# Fitting an antibody to a mixed-charge surface on an amoebal protein

How can one binder satisfy positive charge, negative charge and exposed hydrophobic side chains, all crowded together? That was the problem posed by a largely helical site on a coiled-coil protein from Entamoeba histolytica. A charged group pays for leaving water, so each one buried there needed a well-placed partner.

The target sequence: MVGLSKADVRRTFKTYAMGKNVITVDDAYEMFRDMDDGFKKTIDEFKVDFEQFDENKDEVLDVEEVWKLYKHYYPDEEY

The starting antibody Fv: VH: QVQLQESGAEVMKPGASVKISCKATGYTYTFLGAEWMKQRPGGGLEYIGEINDKKGESYYNEKFKGKATFTADTSSNTAYMQLSSLTSEDSAVYYCARTFIQVDYWGQGTTLTVSS VL: DIELTQSPATLSVTPGDSVSLSCRASQSVEDDLHWYQQKSHEPPRLLIKYMNERESGIPSRFSGSGSGTDFTLSINSVETEDFGMYFCGQDYDYLTTFGGGTKLEIK

In silico complex, binder last:
Amino acid sequence: MVGLSKADVRRTFKTYAMGKNVITVDDAYEMFRDMDDGFKKTIDEFKVDFEQFDENKDEVLDVEEVWKLYKHYYPDEEY
Amino acid sequence: QVQLQESGAEVMKPGASVKISCKATGYTYTFLGAEWMKQRPGGGLEYIGEINDKKGESYYNEKFKGKATFTADTSSNTAYMQLSSLTSEDSAVYYCARTFIQVDYWGQGTTLTVSS
Amino acid sequence: DIELTQSPATLSVTPGDSVSLSCRASQSVEDDLHWYQQKSHEPPRLLIKYMNERESGIPSRFSGSGSGTDFTLSINSVETEDFGMYFCGQDYDYLTTFGGGTKLEIK
């Protein structure tokens, strides 16, 4: 399901964060696969992309970084 | 269509334990999580916590640590909440809810009455 | 814990009236404020997410507005099916809390 709003992505992020404000690469991978049935990246390919948005290199992303990663995969959408 | 079916109403004595179930049907995606809420007479809503059955992780509101325990059975798509050491303060309607990306689903509620 | 204070506790209106329900947070929750409707003997239903985004299937007569600590749910031309309880909820700090509710009842 692509073309999600920022609110939809934030809501999904919170489901995976489980009371934290960041998610790991493994959690993010499962999140993106759940958001898009046609998501074709392997975990290794996804990790490369994930790391580009991990600005402080702590191997987690916050919700704003996840939103930027989402827009990276689905550019030119109305947001 | 996704439906959440909670177990039936319970009448319990103080000191007992009860286990409430929340079964999802019509679900075709990965289970994203189950949240639990308490609603007392008078309408006040409280968040108890949540479980992610895929990760096997639970998060509890501090008020409910030691009172509530979450488990799940992925093969039956069912989440459980156990309430222990029941008192009259536990009398309430308990809801499960599950987030599916663009839609929230809520169970019908389980009424718990704790009386002597 | 972030406290949400809803007012008024009860609104008595005639179908066709327009109403506003208030929710005030004890500290800023940015736009992480959500509105729920609960009819008698039913579970809550999400109406508005993130301050002003209608959930799928919610009629356009429902709208949300606000800022940081002050939030409003507006119902334009109340219909008979709209009577019931309305709650605000926040999850800004990842510990969800709810307001005490506003009862919308027929005058």

All structures and outcomes here came from a model, so they were plausible forecasts that no experiment had checked.

HC and LC mark the antibody's heavy and light chains, each numbered sequentially, and residues without either label belong to the target. Each variant was built on, and compared with, the best design so far, the incumbent.

## HC Asn52Pro + HC Ile101Thr + LC Tyr50Phe

This first variant was predicted to be strongly deleterious. Originally, HC Asn52 in CDR-H2 touched Met18, HC Ile101 in CDR-H3 lay against Leu4 and Met35, and LC Tyr50 in CDR-L2 covered Ala7 and Arg10. Afterwards the model could not place the antibody reliably, so contacts could not identify the cause.

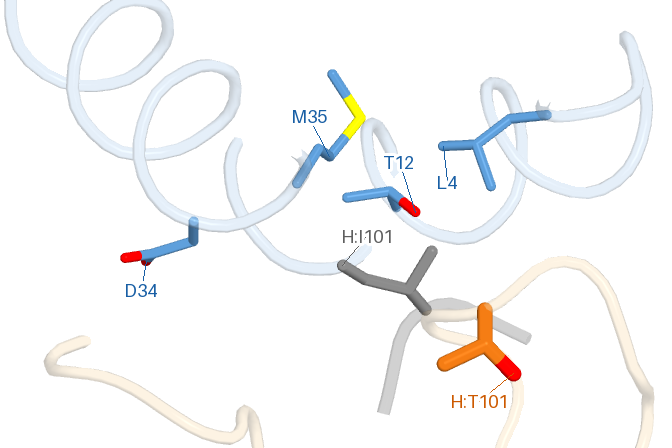
HC Ile101Thr near Leu4, Asp34 and Met35, with the old side chain gray, the new one orange and target residues blue. Throughout, dashed lines are the polar contacts of just the one model drawn; a bond that most other predictions lack is treated as absent in the text.

## HC Thr30Ile + HC Asn52His + HC Phe100Ser + HC Ile101Val

With these substitutions, predicted binding was improved, and the variant became the incumbent. HC His52 reached Thr15 and Tyr16 as well as Met18, plausibly because a ring offers a broader face than an amide. HC Val101 kept Leu4 and Met35 and added Asp34. HC Ile30 in CDR-H1 lost threonine's faint contact with Asp34, while HC Ser100 only grazed Arg11, as phenylalanine had. No single change could claim the gain.

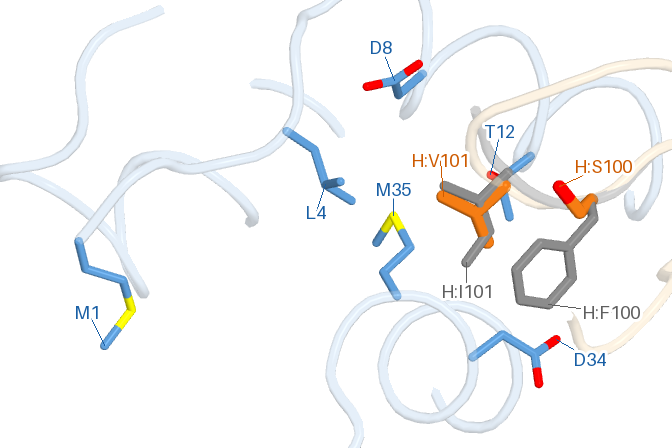
HC Ile101Val + HC Phe100Ser, with target residues including Leu4, Asp34 and Met35.

## HC Ser58Thr

Adding this methyl group in CDR-H2 was predicted to be neutral, and the incumbent stayed. Both side chains merely brushed Met18.

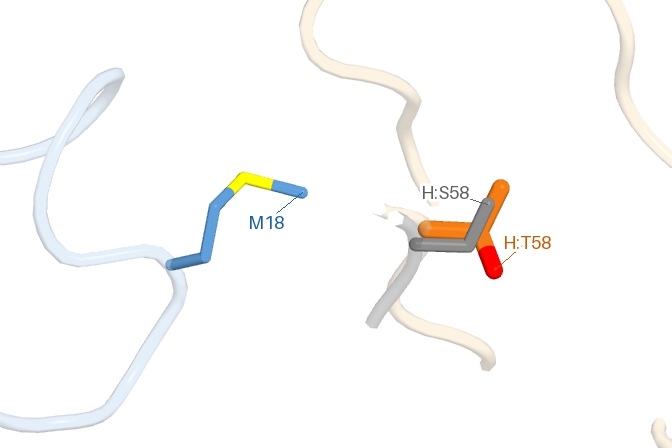
HC Ser58Thr beside target Met18.

## HC Ile30Lys

The modelled interface improved, and the lysine was carried forward. Where isoleucine had found no lasting partner, lysine formed a salt bridge with Asp37. Its long, positive side chain probably suited this acidic edge of the site.

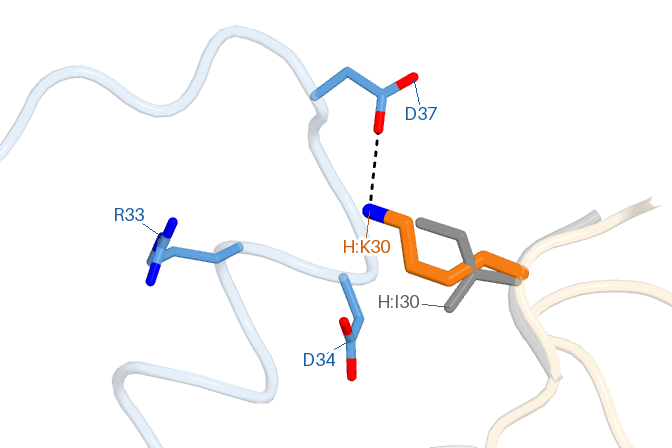
HC Ile30Lys with target Arg33, Asp34 and Asp37.

## HC Gln102Met + LC Asp32Asn + LC Tyr50Phe

Predicted binding was sharply reduced, and the variant was dropped. In CDR-L1, LC Asp32 had formed salt bridges with Arg10 and Lys14, whereas neutral asparagine only hydrogen-bonded to Arg10. HC Met102 in CDR-H3 kept its backbone hydrogen bond to Arg11 but lost Leu4 and Asp8. LC Phe50 preserved tyrosine's contacts, leaving the other changes as likelier causes.

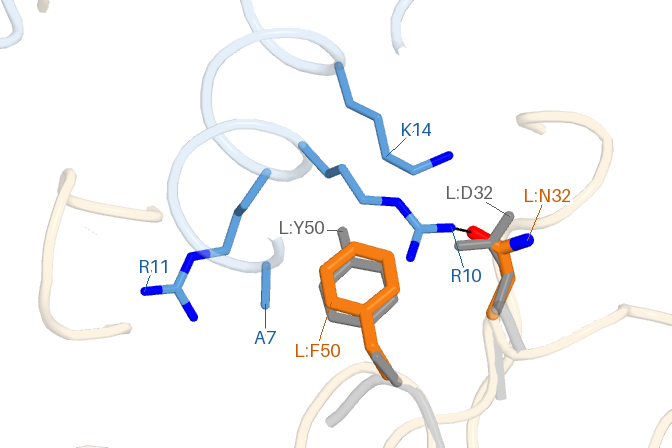
LC Tyr50Phe + LC Asp32Asn with target Ala7, Arg10, Arg11 and Lys14.

## LC Asp32Leu

This lone substitution was predicted to be deleterious and was rejected. Leucine lost the bridges to Arg10 and Lys14. In CDR-L3, LC Asp91 also lost its bridge to Lys14, and LC Tyr94 slipped off Lys14 and Asn21. The aspartate seemed to support a wider network around that lysine.

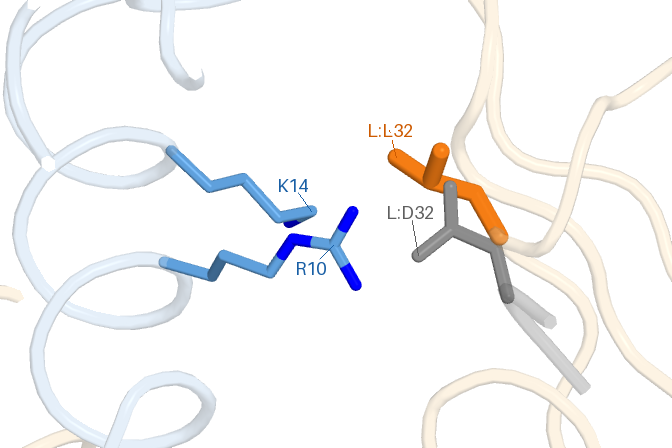
LC Asp32Leu with target Arg10 and Lys14.

## HC His52Ile + HC Lys54Ala + HC Val103Glu

The modelled interface deteriorated badly, and the incumbent stood. The variant removed the ring lying against Thr15, Tyr16 and Met18, along with the CDR-H2 lysine bridging Glu30 and Asp34. HC Val103 in CDR-H3 had only skimmed Arg11. No dependable pose emerged, so blaming the CDR-H2 losses remained an inference.

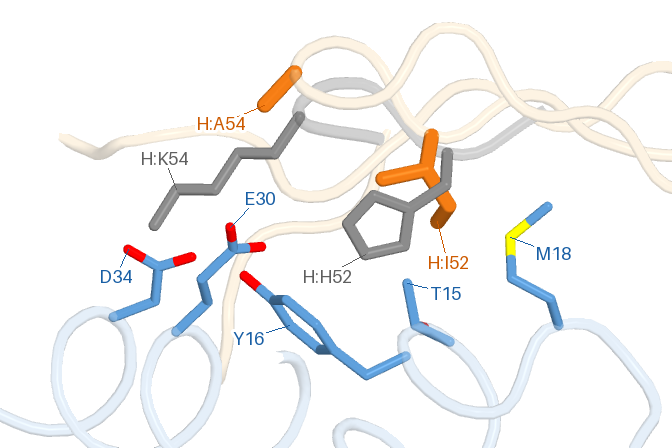
HC His52Ile + HC Lys54Ala with target Thr15, Tyr16, Met18, Glu30 and Asp34.

## HC Val103Glu + HC Asp104Gln + LC Asp31Glu

This combination was predicted to be beneficial and became the incumbent. Surprisingly, HC Gln104 in CDR-H3 gave up a salt bridge to Arg11, LC Glu31 in CDR-L1 gave up one to Arg10, and HC Glu103 hardly met Arg11. The gains lay elsewhere: framework residue LC Lys49 bridged to Asp8, LC Tyr50 reached Lys6, and LC Glu53 hydrogen-bonded to Ser5. A small shift in the pose may have outweighed the losses.

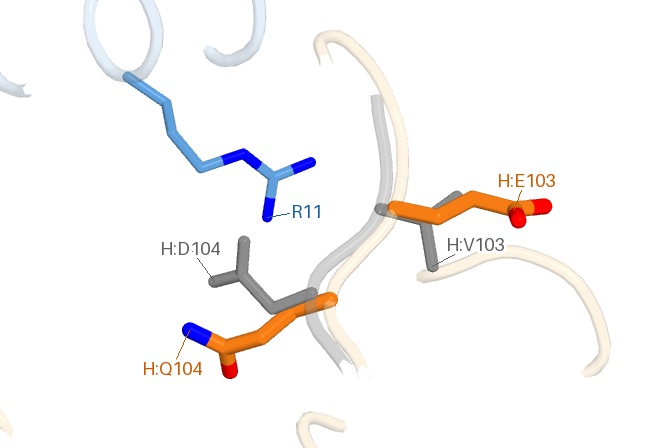
HC Asp104Gln + HC Val103Glu near target Arg11.

## HC Leu32Gly + HC Glu57Tyr + HC Ser58Phe + HC Val101Leu

Predicted binding fell steeply, and nothing was retained. HC Leu32 in CDR-H1 had rested against Thr12, Thr15 and Asp34, and glycine probably left a gap. HC Tyr57 settled against Met18, but HC Phe58 found no partner, and HC His52 lost Tyr16 and Met18. HC Leu101 held Leu4 and Met35 but not Asp34.

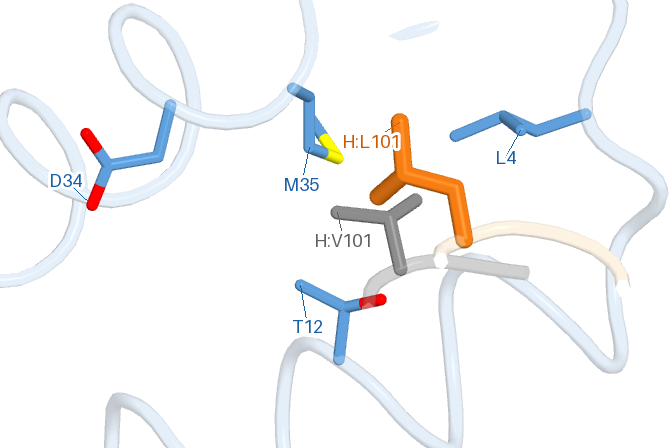
HC Val101Leu with target Leu4, Thr12, Asp34 and Met35.

## HC Tyr59Thr + HC Val101Ile + LC Tyr50Arg + LC Tyr94His

These substitutions were predicted to be highly deleterious and were discarded. HC Thr59 in CDR-H2 largely gave up Met18 and Gly19. LC Tyr94 had spanned Phe13, Lys14 and the Gly19 to Asn21 loop, whereas histidine just grazed Gly19. LC Arg50 brought positive charge beside Lys6 and Arg10, probably inviting repulsion. HC Ile101 kept valine's contacts and looked least responsible.

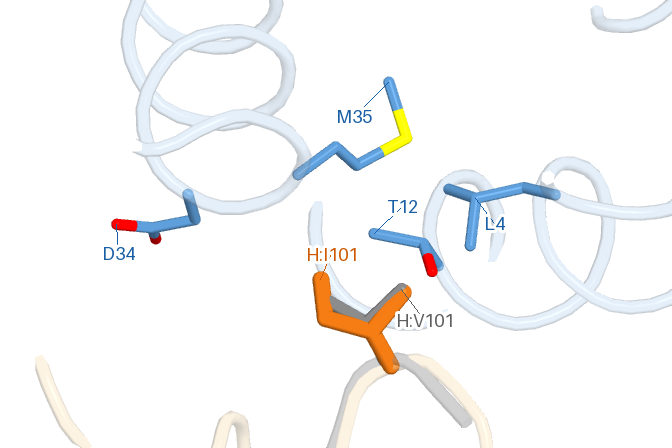
HC Val101Ile with target Leu4, Thr12, Asp34 and Met35.

## HC Tyr29Arg + LC Asp32Glu + LC Asp91Tyr + LC Tyr94Ile

Here the modelled interface deteriorated, leaving the incumbent in place. LC Glu32 bridged to Arg10 but missed Lys14, and LC Tyr91 could not replace aspartate's bridge to that lysine. LC Ile94 made a backbone hydrogen bond with Lys14 but covered only Gly19. New hydrogen bonding apparently did not repay the lost charge pairing and coverage. HC position 29 in CDR-H1 had no steady contact either way.

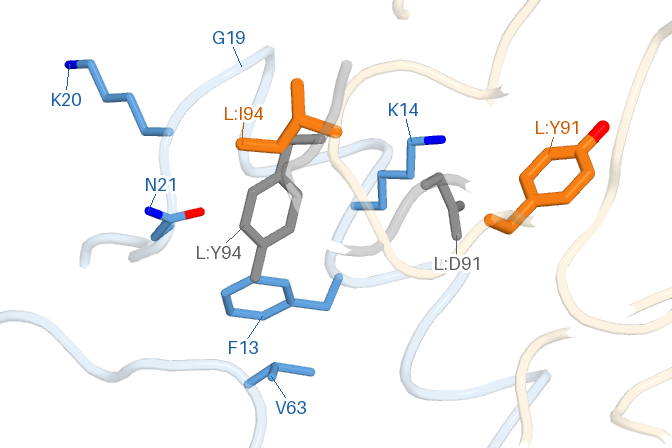
LC Tyr94Ile + LC Asp91Tyr, with target residues including Phe13, Lys14, Gly19 and Asn21.

## HC Thr28Gly

Predicted binding was essentially unchanged, and the threonine stayed. Neither residue at this CDR-H1 position engaged the target.

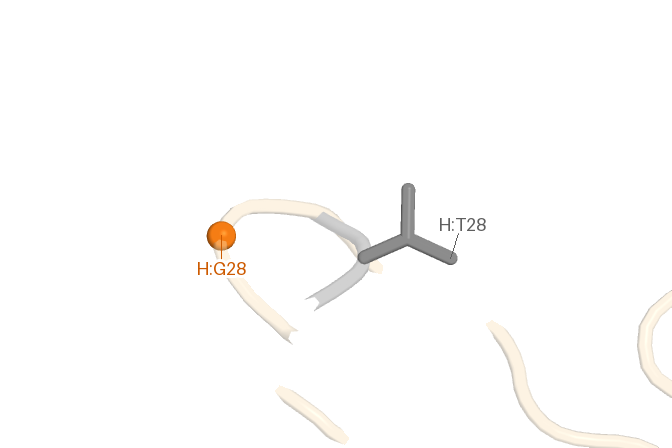
HC Thr28Gly, with the old binder laid onto the new pose and no target residue near enough to draw.

## HC Tyr59Trp + HC Gln102Leu + LC Lys49Gln + LC Glu55His

The variant was predicted to be deleterious and was set aside. HC Trp59 still covered Met18 and Gly19, so the trouble probably lay elsewhere. HC Leu102 traded Leu4 and the backbone bond to Arg11 for Met1, while LC Gln49 lost the Asp8 bridge. LC His55 in CDR-L2 lost only a faint contact with Arg11.

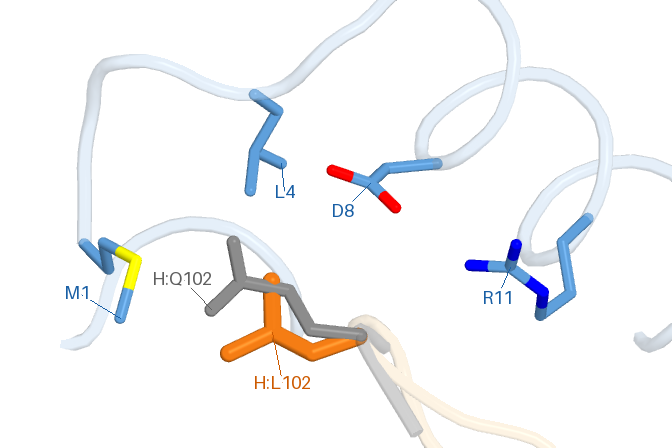
HC Gln102Leu with target Met1, Leu4, Asp8 and Arg11.

## HC Leu32Glu + HC Tyr59Asn + LC Lys49Arg

A large drop in predicted binding ruled this variant out. HC Glu32 hydrogen-bonded to Tyr16 but put negative charge beside Asp34, which lost its bridge to HC Lys54. HC Asn59 scarcely reached Met18 and Gly19. LC Arg49 kept the Asp8 bridge and, like lysine, sat near Arg11, making the heavy-chain changes the likelier causes.

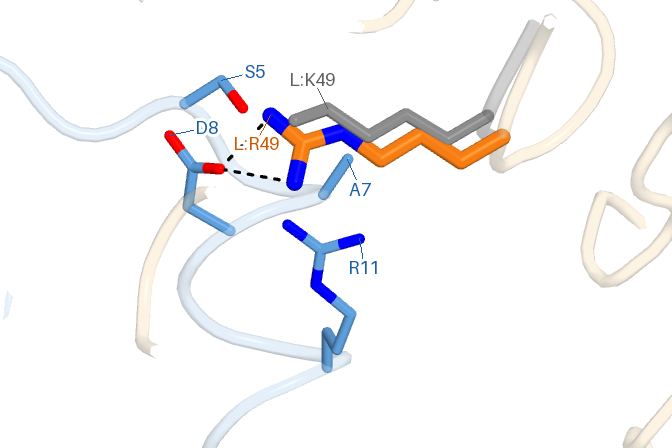
LC Lys49Arg with target Ser5, Ala7, Asp8 and Arg11.

## HC Ser58Gly + HC Tyr59Arg + LC Asp91Ala

The modelled interface deteriorated severely, and the incumbent remained. LC Ala91 kept the backbone hydrogen bond with Lys14 but lost the salt bridge. HC Arg59 hydrogen-bonded to the Met18 backbone but left Gly19, while HC Gly58 stayed marginal. HC Lys55 also lost its Tyr16 backbone bond, so the damage may have had several sources.

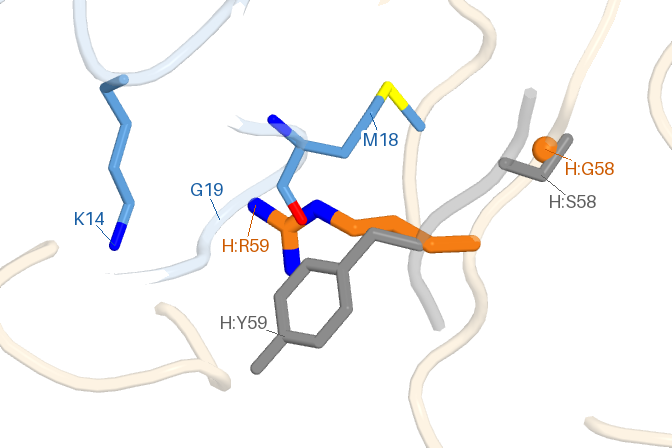
HC Tyr59Arg + HC Ser58Gly with target Lys14, Met18 and Gly19.

## What the predictions favored

The best design carried HC Thr30Lys + HC Asn52His + HC Phe100Ser + HC Ile101Val + HC Val103Glu + HC Asp104Gln + LC Asp31Glu. Its predicted binding was greatly improved over the start, although confidence in the modelled interface was only moderate.

Its sequence: VH: QVQLQESGAEVMKPGASVKISCKATGYTYKFLGAEWMKQRPGGGLEYIGEIHDKKGESYYNEKFKGKATFTADTSSNTAYMQLSSLTSEDSAVYYCARTSVQEQYWGQGTTLTVSS VL: DIELTQSPATLSVTPGDSVSLSCRASQSVEEDLHWYQQKSHEPPRLLIKYMNERESGIPSRFSGSGSGTDFTLSINSVETEDFGMYFCGQDYDYLTTFGGGTKLEIK

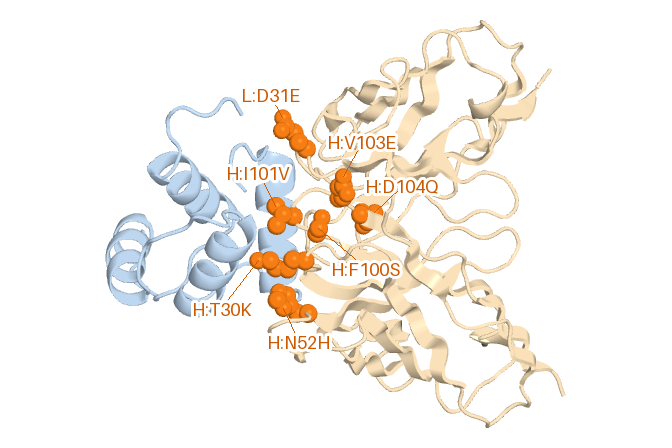
The final complex, with the target pale blue, the binder pale orange and side chains differing from the start as orange spheres.

The predictions favored matching charge patch by patch. Aspartates at LC 32 and LC 91 held Lys14, with LC 32 also engaging Arg10. Lysines at HC 30, HC 54 and HC 55 faced the acidic patch of Asp27, Glu30 and Asp34, with HC Lys30 finally pairing with Asp34 rather than Asp37. LC Lys49 met Asp8. Of these preferences, only HC 30 and LC 32 were tested singly.

Elsewhere, the better models had rings at HC 52 and HC 59 around Met18, and tyrosines at LC 50 and LC 94. They placed aliphatic side chains at HC 32 against Thr12 and Thr15 and at HC 101 against Leu4 and Met35, with HC Gln102 beside Leu4 and Arg11.

The predictions argued against stripping Lys14 of its acidic partners, shrinking the well-packed side chains, or placing an acid beside Asp34 or a base beside Lys6 and Arg10.